An arginine sits on one of the helices of our target, a RidA family protein from Streptomyces, with acidic residues a turn away on either side. The starting binder, an antibody Fv, met it with loops from both its heavy and light chains.

The target sequence: MSDEVRKISSGAPWEERFGYSRAVELPNGLVLVAGCTSTVNGRIDEGGPYEQTVTAFGVAVKALESLGLGREDVVRTRMYITHARDVDDVGRAHKELFDDVRPAATMLIVSGFVDPSLVVEVEVEAYRRTAAAS

The starting binder: VH: QVQLVQSGAEVKKPGASVKVSCKASGYTFEIYKINWMRQAPGQGLEWMGWILEEFRLAKYADKFQGRVTFTLDTSISTAYMELSRLRSDDTAVYYCARDGRDPHGLAYWGQGTLVTVSS VL: DVVMTQSPLSLPVTLGQPASISCRSSQSLLLGYSTTALHWYLQKPGQSPQLLIYKASNRASGVPDRFSGSGSGTDFTLKISRVEAEDVGVYYCMQTVELPYTFGQGTKLEIK

The predicted pose of the binder on its target:
Amino acid sequence: MSDEVRKISSGAPWEERFGYSRAVELPNGLVLVAGCTSTVNGRIDEGGPYEQTVTAFGVAVKALESLGLGREDVVRTRMYITHARDVDDVGRAHKELFDDVRPAATMLIVSGFVDPSLVVEVEVEAYRRTAAAS
Amino acid sequence: QVQLVQSGAEVKKPGASVKVSCKASGYTFEIYKINWMRQAPGQGLEWMGWILEEFRLAKYADKFQGRVTFTLDTSISTAYMELSRLRSDDTAVYYCARDGRDPHGLAYWGQGTLVTVSS
Amino acid sequence: DVVMTQSPLSLPVTLGQPASISCRSSQSLLLGYSTTALHWYLQKPGQSPQLLIYKASNRASGVPDRFSGSGSGTDFTLKISRVEAEDVGVYYCMQTVELPYTFGQGTKLEIK
């Protein structure tokens, strides 16, 4: 078993420019995924808060899938939103996606994002459970 | 311009299976749920479940769990509902529907598919 | 499961007169803080259902302003200010607050 931190790149230019990874996996099985938005392939999905949340979590879960994990391995979610009026739509998307998983969750109101069409950003943390007791 | 076009009517015998298709156009297929409903003759609407491609996630109403399967073919933007071990009380019009933007109502409906189960 | 109860089940109305349909739920349909996950549909004879009102009070695109929705918690009302011949059909309320999603029994509106 390696004691190294495994790092995943999505290929986005900002990772090189600002020195970060899409995801990291620690030797103990904890996986941290960088903030995700509804920006996919350089384009922002123009959906509202519900749709942006689904897309953003989709980006995060795809990063987990590159590590052999999935939605069911998520143990923590954080949702950053720009408007209090969007809490219910973002919360609805989170419930639909994770009600059978029940991660520890945080939702915070922030002052905004660089692109004003973005109304939500998400983070996830996951845990690789090993079945072996050795 | 969201459109949902369903496959044609089917007649089946008890014990058989049926697979209804729902071809979607005019939107990004992966990020919206496709809901399935049915309506027995002269009766009200009944929700069967939904599927979301982005997460390969399906939810089924308990009464259909074990008999219904939702699948997708994203290459042709088509959702499928397969109902097995058909009974005469499965005779109904089956509908697919998609949520509207930012609301949780079903804004876009297919034309319906009549499935008749008779001995 | 959330039980949705509509009244009346049959609603004969004279053209040009108002109509009102009630929907009650067995539990609150408030999603979190402000969103009420209650929607109204019209199914005209021989057609698929069409969305009229979403989130209790918002008219769907293309729906005439003679249709309005109101209510909160467990009690909801759909109103038609002046019934027209094209309004004939069966009206359903639907909750989407929790699975399984459920519909009311339907209210058949007819012109008498």

Every structure and outcome here was predicted by computer, and none was measured. Binder residues are labelled heavy or light, and all others belong to the target. Numbering runs sequentially along each chain, not by an antibody scheme.

Round 1 changed heavy Glu54 to Leu, and predicted affinity moved upward. In CDR-H2, the glutamate had rested against Gly58 and formed a salt bridge with Lys62. Leucine gave up the bridge, kept Gly58 and added the target's Val54, suggesting that nonpolar contact was worth more on this helix than an ion pair. This variant became the current lead.

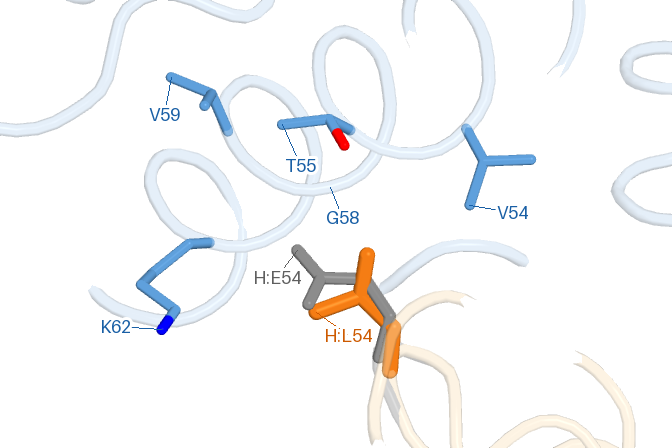
Heavy Glu54 to Leu, with the old side chain gray, the new one orange and target residues, including Val54, Gly58 and Lys62, blue. Only one of the repeated predictions is pictured each time, with dashes for its possible hydrogen bonds; the text goes by what most predictions agree on, which may be fewer bonds.

In round 2, introducing light Leu31 to Phe raised predicted affinity. Leucine in CDR-L1 had touched Asp88 and Arg92, and the ring kept both while reaching Gly91 and Lys95. Glycine leaves room on a helix surface, and a flat ring probably covered that space and the neighboring side-chain stems better. The mutation joined the current lead.

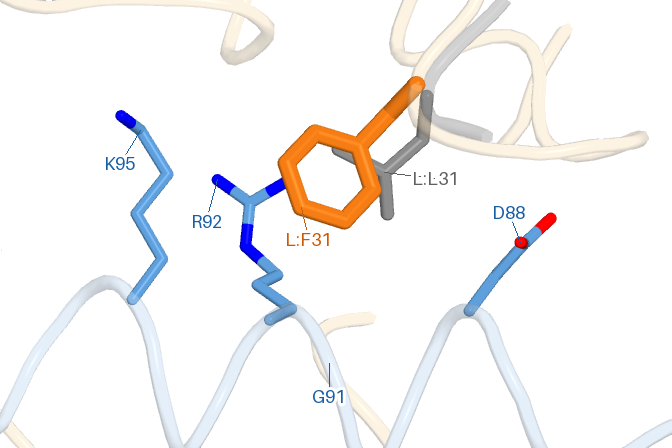
Light Leu31 to Phe beside target Asp88, Gly91, Arg92 and Lys95.

Round 3's variant, heavy His104 to Gln, was modelled as equivalent to the current lead. This CDR-H3 histidine had touched the target in the starting design but by now had no stable contact, and glutamine made none either. A tie left the lead unchanged.

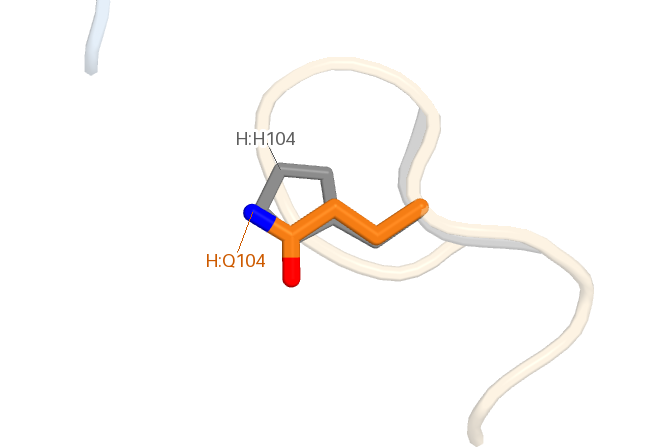
Heavy His104 to Gln, with no target residue near enough to draw.

After light Thr36 to Ile in round 4, the binder was predicted to hold on about as tightly as the current lead. Neither side chain engaged the target consistently from this CDR-L1 position, and threonine stayed.

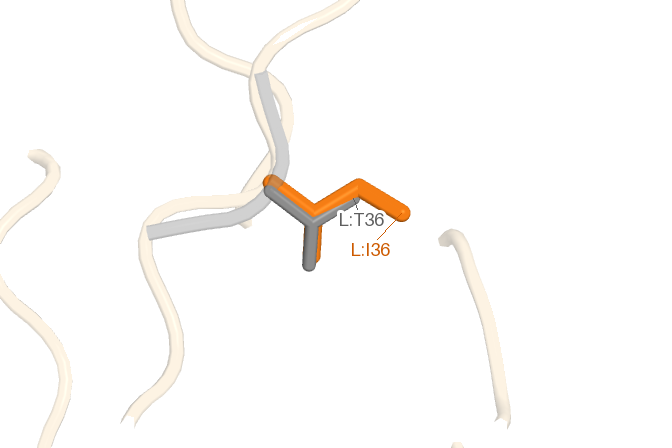
Light Thr36 to Ile, with no target residue close enough to show.

Against the current lead, round 5's heavy Thr28 to Val likely tied on computed binding. Trading a hydroxyl for a methyl in CDR-H1 neither made nor broke a lasting contact, and the mutation was set aside.

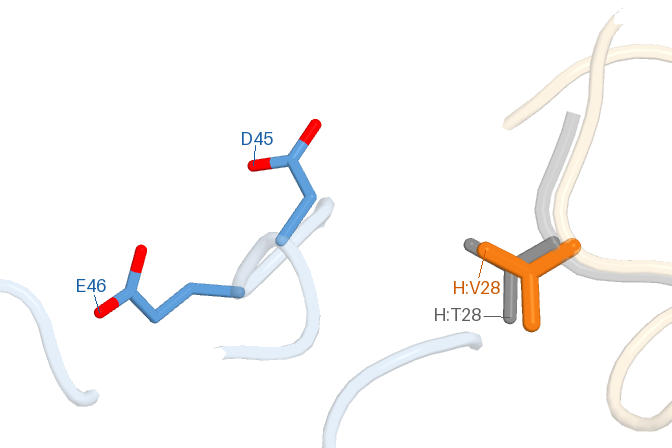
Heavy Thr28 to Val near target Asp45 and Glu46.

Predicted affinity after light Thr96 to Ser, in round 6, stood level with that of the current lead. This CDR-L3 residue hydrogen-bonded to Arg92 through its backbone, which serine could do equally well. A salt bridge appeared elsewhere, between heavy Glu30 and Arg43, without evident benefit. The lead kept threonine.

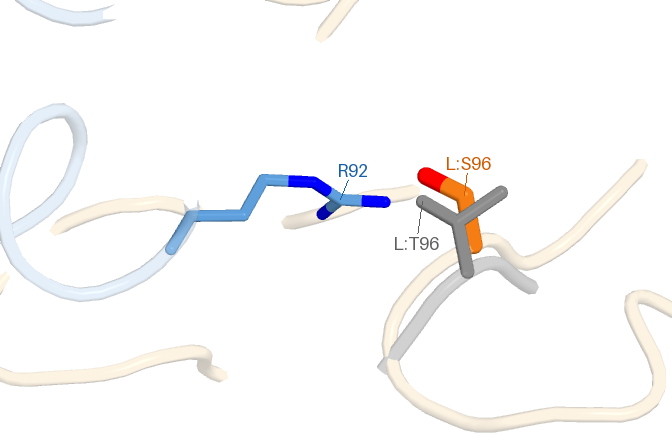
Light Thr96 to Ser beside target Arg92.

Under round 7's mutation, light Thr96 to Glu, predicted affinity did not move. Glutamate kept the backbone bond, leaned on Arg92 and formed a salt bridge with it. The cost of pulling charged groups out of water may have cancelled the gain, and the mutation was not kept.

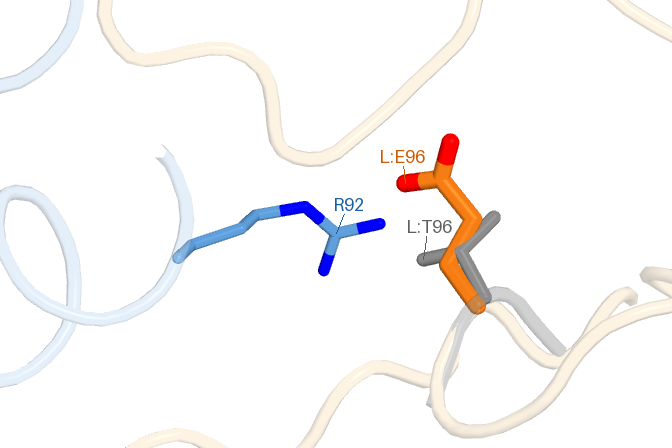
Light Thr96 to Glu beside target Arg92.

Introducing heavy Leu57 to Asp in round 8 lowered predicted affinity. The CDR-H2 leucine had lain against Arg71 and Leu97. Aspartate formed a salt bridge with Arg71, but lost that packing and brought its negative charge close to Asp100. Either cost could have outweighed the bridge, and leucine stayed.

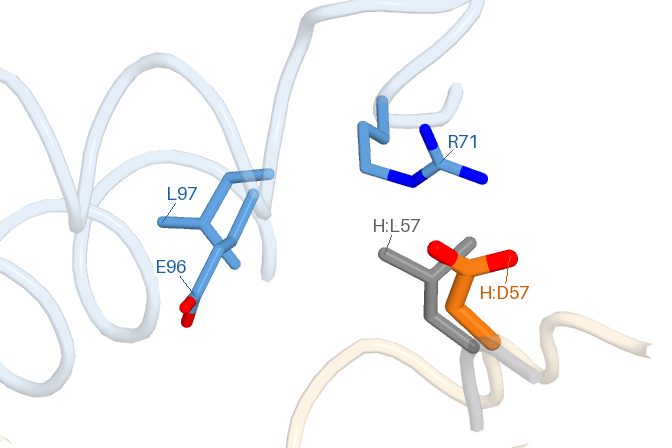
Heavy Leu57 to Asp with target Arg71, Glu96 and Leu97.

Round 9's variant, heavy Trp50 to Lys, was predicted to be a severely compromised binder. The CDR-H2 tryptophan had pressed against the target's Glu96, and lysine replaced that contact with a salt bridge. CDR-H3 contacts shifted too: heavy Asp102 lost its bond to the target's Tyr50 backbone, and heavy His104 took over from heavy Pro103 against Arg92. The large ring may have supported the surrounding interface in a way a flexible chain could not. The mutation was dropped.

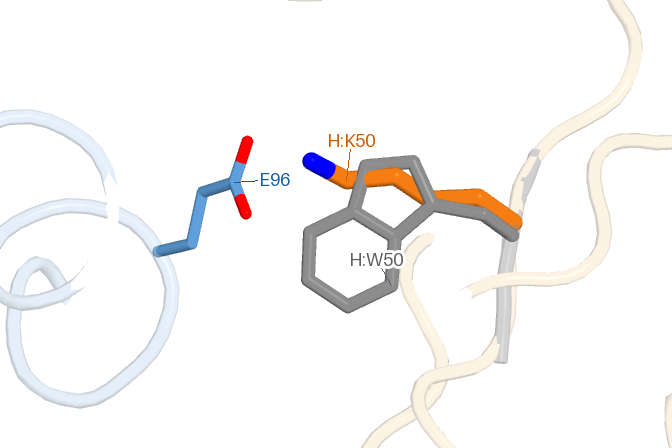
Heavy Trp50 to Lys facing target Glu96.

After heavy Leu57 to Tyr in round 10, the binder was expected to hold on more loosely than the current lead. Tyrosine still touched Arg71 and gained packing and a hydrogen bond with Asp100, but the Leu97 contact vanished, as did heavy Lys59's salt bridge to Asp100. Both replacements at this position had lost Leu97, hinting that this nonpolar contact mattered. Leucine stayed again.

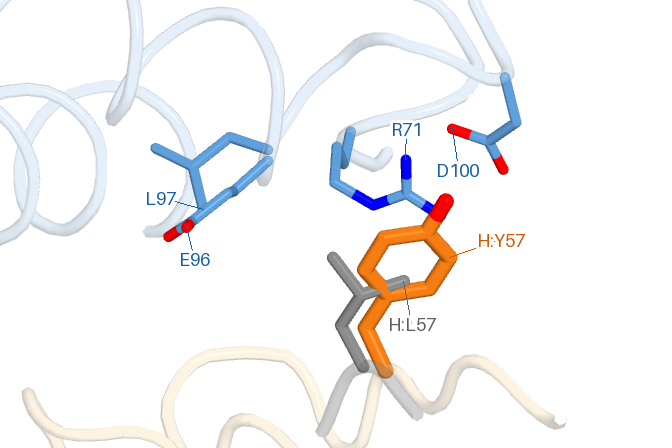
Heavy Leu57 to Tyr among target Arg71, Glu96, Leu97 and Asp100.

Against the current lead, round 11's light Phe31 to Ile likely lost on modelled binding. Isoleucine retained Arg92 but no longer reached Asp88, Gly91 or Lys95, and heavy Trp50, heavy Asp102 and heavy Pro103 also lost contacts. Hydrophobicity alone apparently could not substitute for the ring's breadth, consistent with the earlier leucine. Phenylalanine remained.

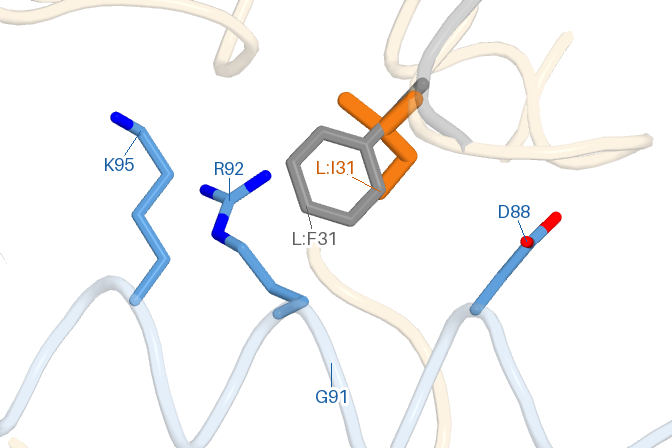
Light Phe31 to Ile beside target Asp88, Gly91, Arg92 and Lys95.

In round 12, computed affinity after heavy Asp102 to Asn stood level with that of the current lead. The neutral amide removed a CDR-H3 charge lying close to Glu51 and Asp89, and preserved the hydrogen bonds to Tyr50 and Glu51, but lost contact with Gly48. These effects may have offset each other, and aspartate was retained.

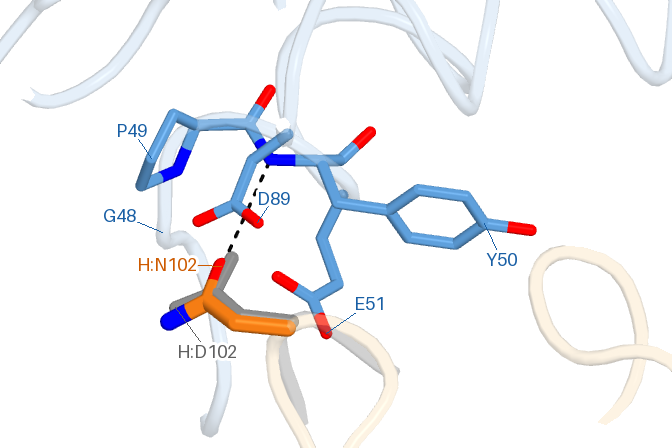
Heavy Asp102 to Asn with target Gly48, Tyr50, Glu51 and Asp89.

Under heavy Thr28 to Ile, in round 13, predicted affinity held still. The longer side chain only grazed Asp45 and Glu46, where threonine had made no steady contact. Like valine before it, isoleucine seemed too peripheral to matter and was left out.

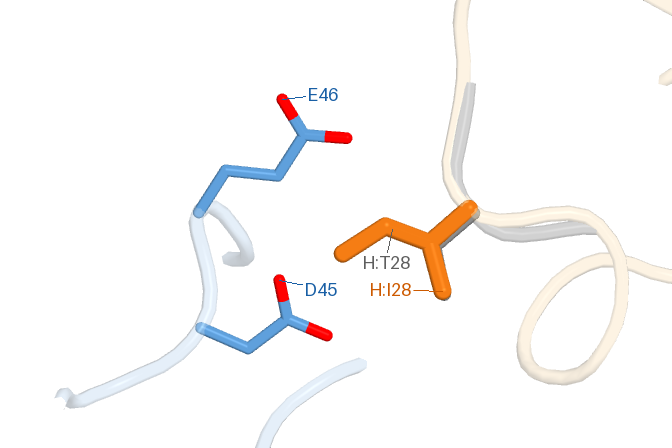
Heavy Thr28 to Ile near target Asp45 and Glu46.

Introducing light Ser34 to Tyr in round 14 kept predicted affinity where it was. This CDR-L1 position held its backbone bond to Asp88 and exchanged serine's side-chain hydrogen bond for packing against Arg85, Val87 and Asp88. Across the interface, heavy Leu57 lost Arg71 and heavy Lys59 lost Asp100. The trade looked even, and the lead was unchanged.

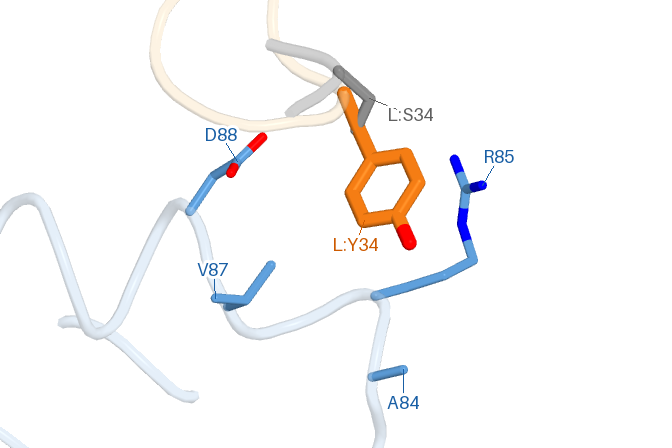
Light Ser34 to Tyr beside target Arg85, Val87 and Asp88.

Round 15's variant, heavy Tyr32 to Phe, behaved in the predictions as the current lead's equal. Both rings rested on Glu51 from CDR-H1, so the hydroxyl appeared dispensable. Tyrosine stayed.

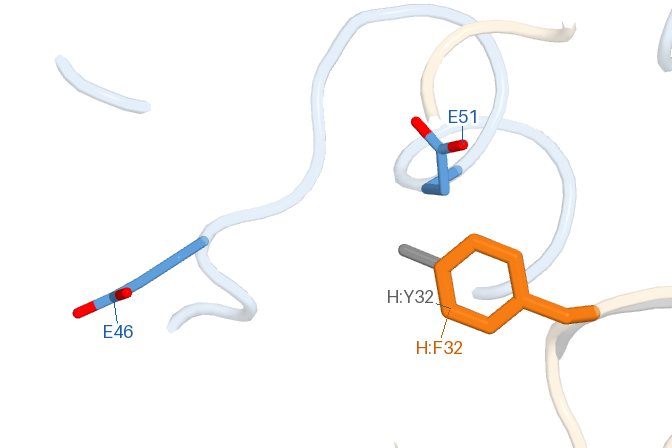
Heavy Tyr32 to Phe near target Glu46 and Glu51.

After heavy Lys33 to Tyr in round 16, the binder was predicted to hold on far more loosely than the current lead. Although close to the positive Arg92, this CDR-H1 lysine had packed against the target's Glu96 and formed a salt bridge with it. Tyrosine merely brushed Tyr50, Glu96 and Leu97. Heavy Leu57 and heavy Asp102 also lost contacts, while heavy His104 picked up Arg92. The missing charge and the added bulk probably both hurt, and lysine was kept.

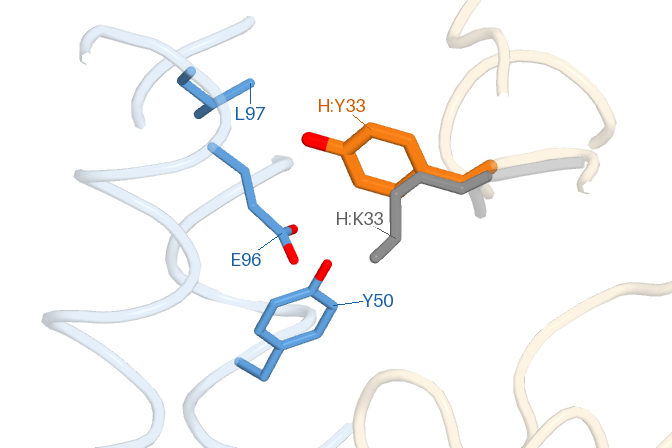
Heavy Lys33 to Tyr with target Tyr50, Glu96 and Leu97.

Against the current lead, round 17's light Ser34 to Val likely tied on predicted binding. Valine lost the side-chain hydrogen bond to Asp88 but kept the backbone one, as tyrosine had, suggesting that serine's hydroxyl contributed little. The mutation was not carried forward.

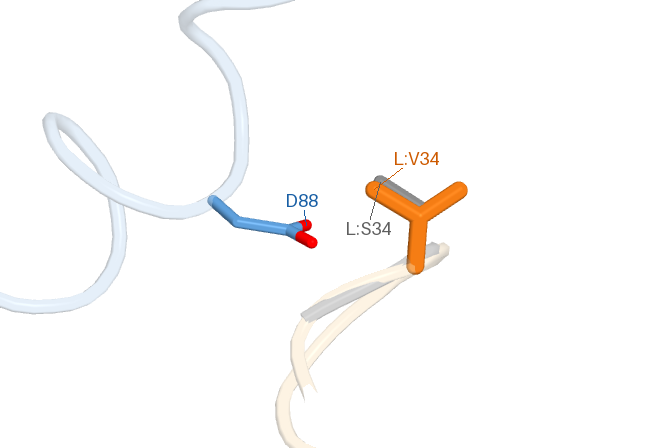
Light Ser34 to Val beside target Asp88.

The best design overall combined heavy Glu54 to Leu with light Leu31 to Phe, and its predicted binding was far better than that of the start.

Its sequence: VH: QVQLVQSGAEVKKPGASVKVSCKASGYTFEIYKINWMRQAPGQGLEWMGWILELFRLAKYADKFQGRVTFTLDTSISTAYMELSRLRSDDTAVYYCARDGRDPHGLAYWGQGTLVTVSS VL: DVVMTQSPLSLPVTLGQPASISCRSSQSLLFGYSTTALHWYLQKPGQSPQLLIYKASNRASGVPDRFSGSGSGTDFTLKISRVEAEDVGVYYCMQTVELPYTFGQGTKLEIK

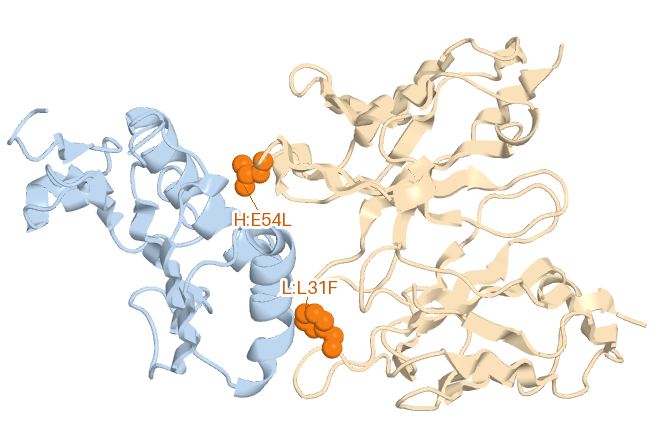
The whole final complex, with the target pale blue, the binder pale orange, and heavy Leu54 and light Phe31 as orange spheres.

On this target, the predictions favored nonpolar side chains fitted against the helices. That meant an aromatic ring at light 31 spanning Asp88 to Lys95, leucine at heavy 54 over Val54 and Gly58, and leucine at heavy 57 reaching Leu97. Heavy Phe55 covered the adjoining hydrophobic patch, though it was never varied. Around the target's Glu96, they strongly favored keeping the positive charge of heavy Lys33 and the broad ring of heavy Trp50.

Light 34 and light 96 tolerated different side chains, each of which preserved the backbone bond to Asp88 or Arg92, and mutations at positions with little or no contact made no clear difference. The moves to avoid were shrinking the ring at light 31, replacing the lysine at heavy 33 with a bulky neutral residue, and trading good packing for a polar contact. No mutation that gave its own side chain a new salt bridge improved predicted binding.